A phenylalanine on a loop of the target, a bacterial TfoX N-terminal domain-containing protein, sits between the third and fourth helices of a 92-residue minibinder. All structures and outcomes here are predictions, and experiments could show something different.

Target sequence: MATREATIEFILDQLAGLPVRARQMFGEYALYCDEKVVALVCDDRLYVKMTKAGKEYVGENYREGRAYAGAKPSMSIGGDLIEDREWFSGLIALTADALPAPKVKKRRIKKVQT

Starting binder: HLSEKEFEEKQKRMMELAEMIALGEYSGRSEEELFEEFKRILNELEEPFKRNLKLIKSFAMAVFLRLDDLVEGEATESIYEILTEMYKELSQ

Modelled complex:
Amino acid sequence: MATREATIEFILDQLAGLPVRARQMFGEYALYCDEKVVALVCDDRLYVKMTKAGKEYVGENYREGRAYAGAKPSMSIGGDLIEDREWFSGLIALTADALPAPKVKKRRIKKVQT
Amino acid sequence: HLSEKEFEEKQKRMMELAEMIALGEYSGRSEEELFEEFKRILNELEEPFKRNLKLIKSFAMAVFLRLDDLVEGEATESIYEILTEMYKELSQ
Repeated sequence: MATREATIEFILDQLAGLPVRARQMFGEYALYCDEKVVALVCDDRLYVKMTKAGKEYVGENYREGRAYAGAKPSMSIGGDLIEDREWFSGLIALTADALPAPKVKKRRIKKVQT
Repeated sequence: HLSEKEFEEKQKRMMELAEMIALGEYSGRSEEELFEEFKRILNELEEPFKRNLKLIKSFAMAVFLRLDDLVEGEATESIYEILTEMYKELSQ
């Protein structure tokens, strides 16, 4: 299926205080925080990357999900939790903090001497 | 028709090509040669992807996630464009 633009716009709005962005891909979205992929949004549903800290934070609301066939397990986060702006932002920030920094930047070819 | 094994092997090869292109690791071949092999194999997979669009979406998502961890640049964007064009063609 696909994710509606309104869905990702709502999610980004709920995270307005964080350094987030979305990238559209094949009708779905990748959600970044601090330039790390923290979640996927597929079929209008949010799947946050699994981290030990994140799973503990979600607690009894934890629901395992998969963003697409063959994906690694992730945390399926419902709309009612997303609507809790403070809680949802806390989860996203904590997830970004738990993930490793982006591995590779572009090569130095951009410092070309014309 | 491709066997299930042939289908998986071709997808694995495409992922290897995508990684080589993204990392600039051409092993003595040109970037153009790697892109041409990538496109050729993708065309060989058109029929199975046409029969089940979830397969090309899953593959393209896997490629995106793999490359996003590696590097950003024009070469990786070209790979995304190639996959996006086939997905659009098959999904009309």

That target residue is Phe26, and the binder surrounds it with Lys57, Ala60, Leu83 and Tyr87. Beside it, the target's Met25, Leu40 and Cys42 on strands and Tyr68 on a loop form a largely nonpolar surface beneath the binder's helix 3.

The first variant changes the binder's methionine 61 to phenylalanine and is predicted to improve binding. From helix 3, the methionine touches the target's Met25, Cys42 and Tyr68. The ring keeps these and adds Phe26, Glu28 and Leu40, probably filling the space more completely, although the binder's Phe64 loses touch with target Arg23. This becomes the working design.

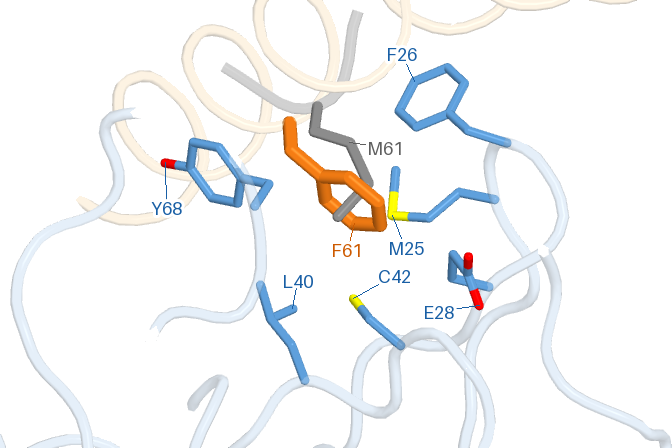
Methionine 61 (gray) to phenylalanine (orange), with the target's Met25, Phe26, Glu28, Leu40, Cys42 and Tyr68 in blue. Each close-up shows one of several predicted models, with close polar atoms joined by dashes; only those that persist from model to model count as bonds in the text.

Changing phenylalanine 61 to asparagine scores far below the working design. The binder can no longer be placed reliably, so there are no new contacts to inspect. A small polar amide is presumably a poor substitute for a ring on so greasy a surface.

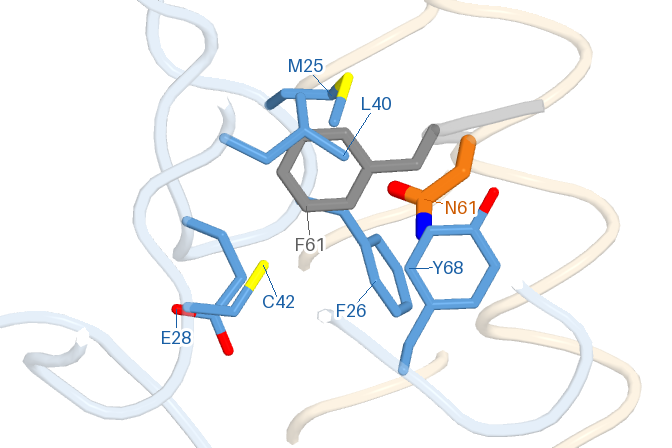
Phenylalanine 61 to asparagine, with the target's Met25, Phe26, Leu40 and Tyr68.

Glutamate 72 to valine, in the binder loop after helix 3, is predicted to be harmless but no help. The glutamate lies near the like charge of target Glu35. In a shifted pose, valine rests against the target's Pro102 and forms backbone hydrogen bonds with Lys103 and Lys105. These attractive contacts bring no net gain, and glutamate stays.

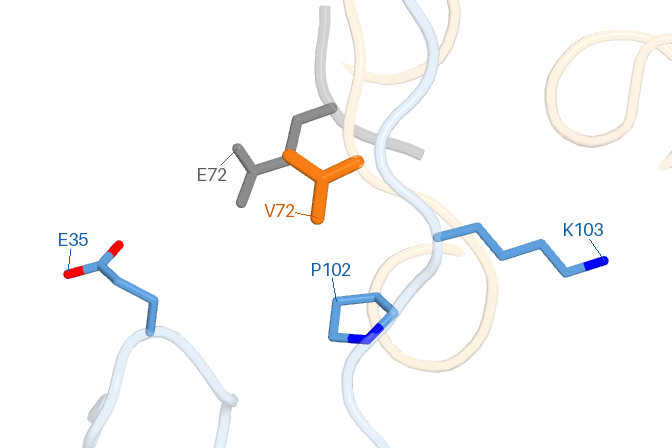
Glutamate 72 to valine, with the target's Glu35, Pro102 and Lys103.

With aspartate 69 changed to glutamate, the variant scores about level with the working design. The helix 3 aspartate forms a salt bridge with target Lys49, whereas the longer glutamate only grazes Lys103. That bridge seems to contribute little, and the change is not kept.

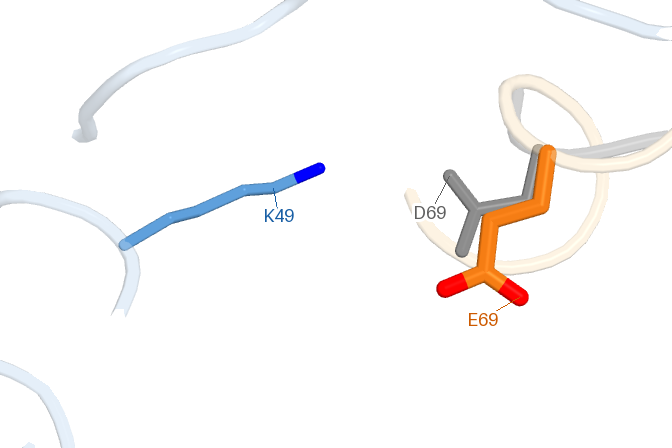
Aspartate 69 to glutamate, with the target's Lys49.

Aspartate 68 to tryptophan, next door on the binder, is expected to hurt badly. Aspartate lies against target Val37; tryptophan adds a hydrogen bond to that residue's backbone and reaches Leu40 and Lys49. However, the binder moves and its Phe61 loses target Leu40, suggesting that the bulky ring makes its contacts at the expense of the central packing.

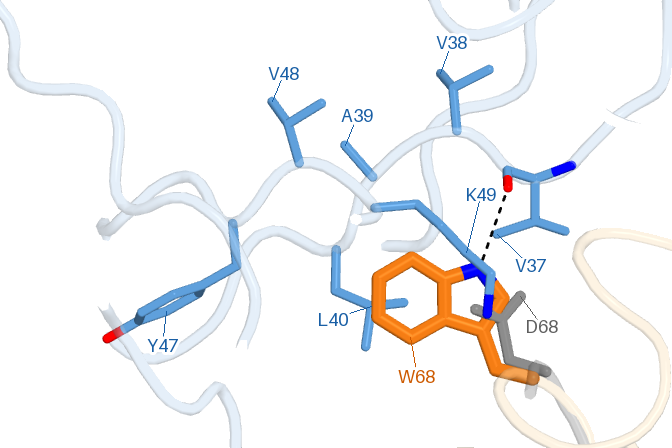
Aspartate 68 to tryptophan, with the old binder laid onto the new pose near the target's Val37, Leu40 and Lys49.

Phenylalanine 61 to tryptophan is predicted to leave binding about the same. The larger ring covers most of the same target surface, giving up Cys42 while reaching Tyr29 and Ala30. The site apparently accepts a bigger aromatic group without rewarding it, so phenylalanine remains.

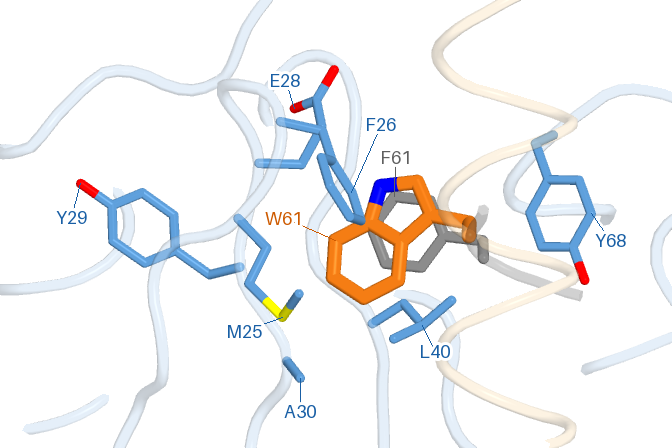
Phenylalanine 61 to tryptophan, with the target's Met25, Phe26, Tyr29, Ala30 and Tyr68.

On helix 4, threonine 84 to leucine is predicted to impair binding. Threonine only brushes the target's Phe26, while leucine presses against it, and the binder's Phe61 loses its own contact with that ring. The leucine may be trading a more useful interaction for a lesser one.

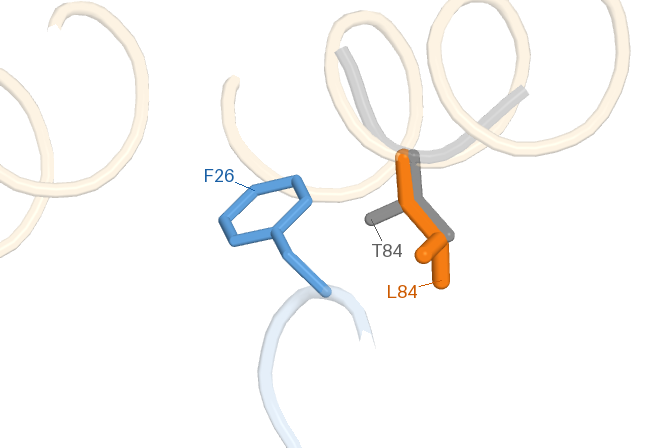
Threonine 84 to leucine, beside the target's Phe26.

The variant that takes phenylalanine 64 to tryptophan scores far below the working design. This helix 3 phenylalanine lies across the target's Met25, Ala30 and Val37, all on strands. With tryptophan, no dependable arrangement of the complex emerges. A plausible reading is that the space between helix and strands is too tight for the larger ring.

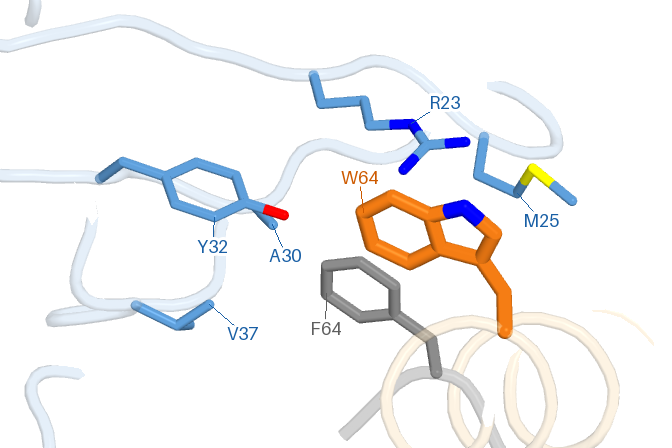
Phenylalanine 64 to tryptophan, with the target's Met25, Ala30, Tyr32 and Val37.

Shortening glutamate 77 to aspartate is predicted to be harmful. Either acid forms a salt bridge from helix 4 to the target's Arg23, so the contacts alone do not explain the difference. Glutamate's extra reach may allow a more comfortable geometry.

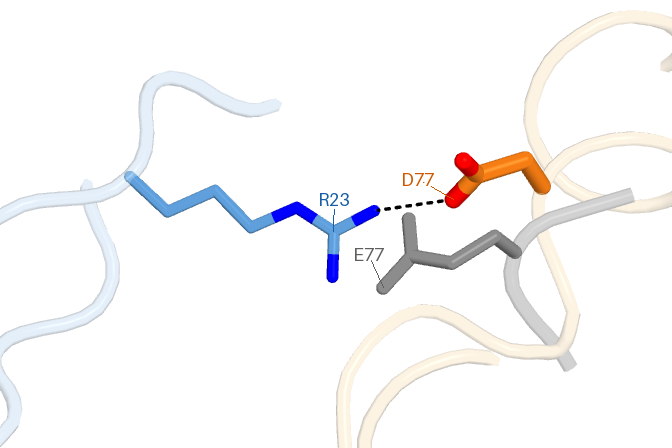
Glutamate 77 to aspartate, with the target's Arg23.

Leucine 65 to phenylalanine is expected to hurt binding severely. The helix 3 leucine sits against the target's Leu40 and Tyr68, and the ring keeps both while adding Lys49. Yet the binder settles differently, and its Phe61 parts from target Met25. Extra bulk on this helix again seems to disturb the neighbouring fit.

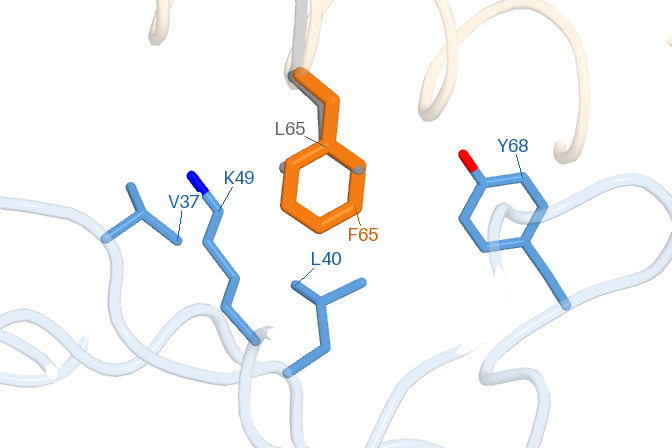
Leucine 65 to phenylalanine, with the target's Val37, Leu40, Lys49 and Tyr68.

Changing phenylalanine 61 to arginine is predicted to impair binding greatly. The ring's broad contact around the target's Met25, Leu40 and Tyr68 gives way to a complex too uncertain to interpret. Even with target Glu28 nearby, burying a charge among mostly nonpolar groups is likely to be costly.

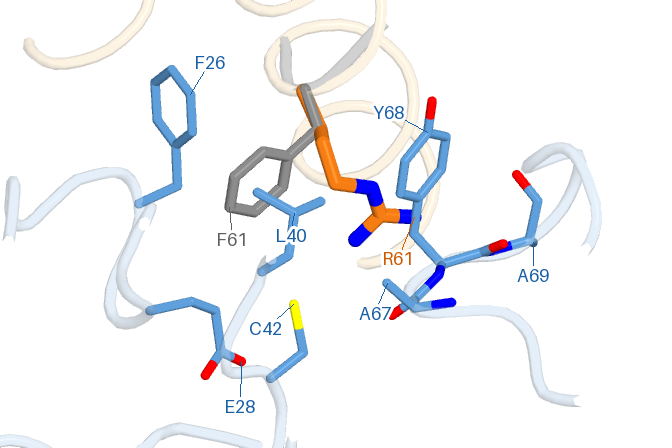
Phenylalanine 61 to arginine, with the variant laid onto the earlier design's pose near the target's Phe26, Glu28, Leu40 and Tyr68.

Lysine 54 to tryptophan, earlier in helix 3, scores below the working design. Lysine touches the target's Met1, whereas tryptophan lies against Tyr68 and Ala69. Elsewhere, the binder's Tyr80 loses contact with target Arg23. The new packing apparently fails to repay what is given up.

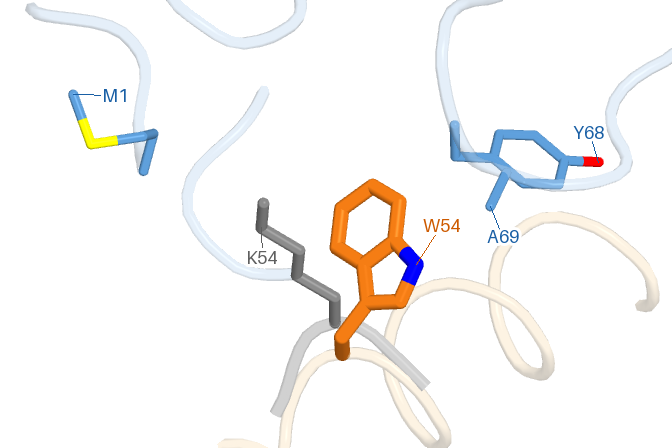
Lysine 54 to tryptophan, with the target's Met1, Tyr68 and Ala69.

Alanine 60 to isoleucine is predicted to be very harmful. Both side chains meet target Phe26 from helix 3, and the variant even gains contacts: the binder's Phe64, Asp68 and Thr84 engage the target's Arg23, Tyr32 and Phe26, respectively. None of this accounts for the drop, though a branched side chain may crowd a ring that alanine accommodates.

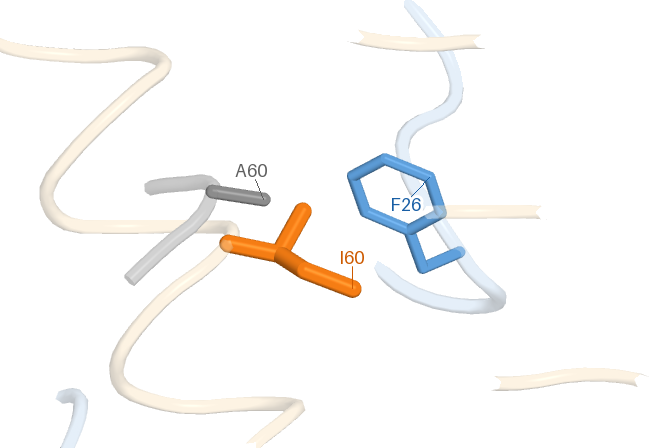
Alanine 60 to isoleucine, beside the target's Phe26.

Phenylalanine 61 to tyrosine is expected to hurt. Tyrosine keeps most of the ring's contacts, loses target Cys42, and hydrogen bonds to the backbone of Met25 and Glu28, while the binder's Thr84 now meets target Phe26. Those bonds perhaps do not cover the cost of taking a hydroxyl out of water.

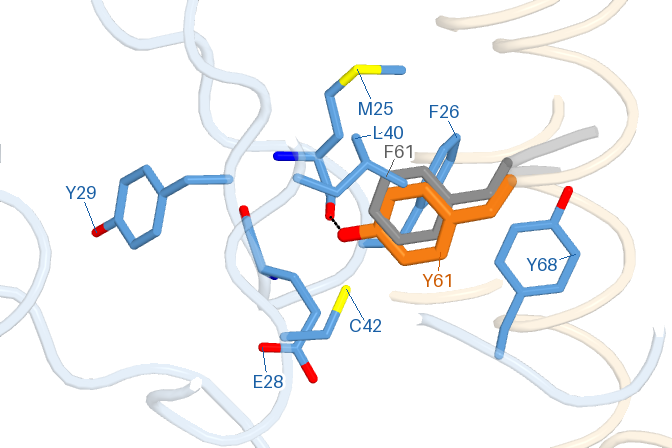
Phenylalanine 61 to tyrosine, with the target's Met25, Phe26, Glu28 and Cys42.

Tyrosine 80 to isoleucine, on helix 4, scores far above the working design. The tyrosine leans on target Arg23, while isoleucine only skims Arg23, Met25 and Phe26. The binder shifts, and its Tyr87 gains a hydrogen bond to the backbone of target Phe26. Since isoleucine itself touches so little, the benefit probably comes from letting the helix seat better. The change is carried forward alongside Phe61.

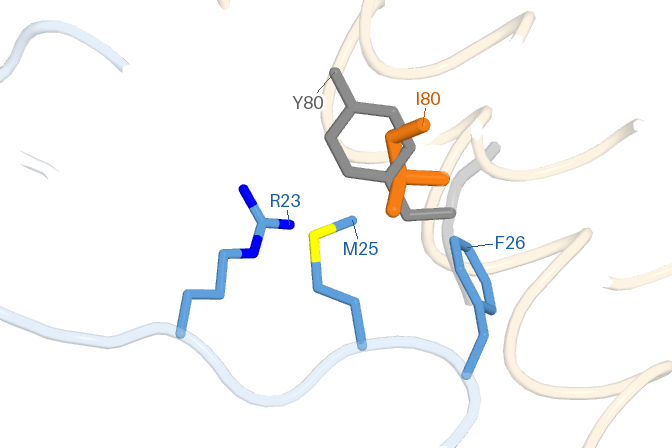
Tyrosine 80 to isoleucine, with the target's Arg23, Met25 and Phe26.

Valine 71 to isoleucine is predicted to make little difference to this new working design. Both loop residues rest against the target's Val104 and Lys105. The added carbon finds no new partner, and valine is retained.

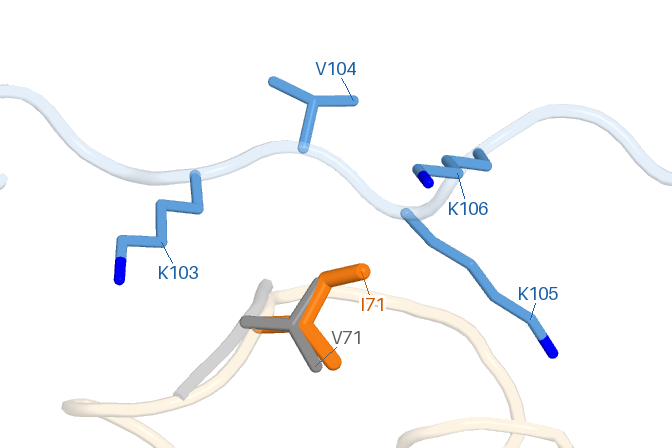
Valine 71 to isoleucine, with the target's Lys103, Val104, Lys105 and Lys106.

Glutamate 72 to valine, now made with Ile80 present, is predicted to be helpful. Here the glutamate already pairs its backbone with those of the target's Lys103 and Lys105. Valine preserves that pairing and adds a nonpolar contact with Val104, and its branched shape suits an extended backbone. The same change was neutral earlier, so its value seems to depend on how the binder is seated. It is kept.

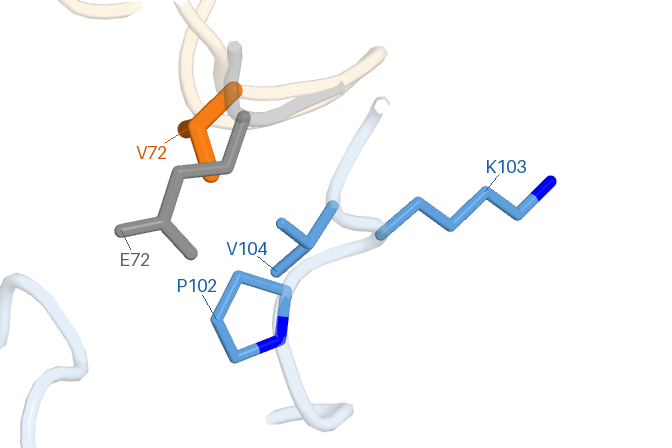
Glutamate 72 to valine, with the target's Pro102, Lys103 and Val104.

The best design of the series combines methionine 61 to phenylalanine, tyrosine 80 to isoleucine and glutamate 72 to valine, and it scores far above the start.

Final binder: HLSEKEFEEKQKRMMELAEMIALGEYSGRSEEELFEEFKRILNELEEPFKRNLKLIKSFAFAVFLRLDDLVVGEATESIIEILTEMYKELSQ

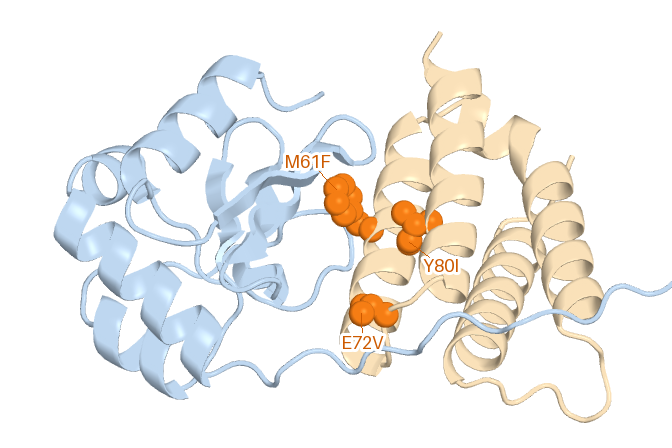
The whole final complex, with the target in pale blue, the binder in pale orange and side chains that differ from the start as orange spheres.

The predictions favor a binder that lays a closely fitted nonpolar face of helix 3 on the target's Met25, Phe26, Leu40 and Tyr68. Binder position 61 is central and prefers a hydrophobic aromatic ring: phenylalanine and tryptophan score alike, methionine and tyrosine lower, and asparagine and arginine far lower. Around it, the binder's Ala60, Phe64, Leu65 and Asp68 are best left at their present size, since each enlargement tried is predicted to be very harmful, even where it adds contacts. Lysine is also preferred to tryptophan at 54.

On helix 4, the predictions favor glutamate over aspartate at 77 opposite target Arg23, isoleucine over tyrosine at 80, and threonine over leucine at 84. The binder's Lys57, Leu83 and Tyr87 complete the enclosure of target Phe26, though no variant tests them. In the binder loop, valines suit positions 71 and 72, lying along the target from Lys103 to Lys105. The main things to avoid are a strongly polar or charged side chain at the centre and added bulk that disturbs the packing around it.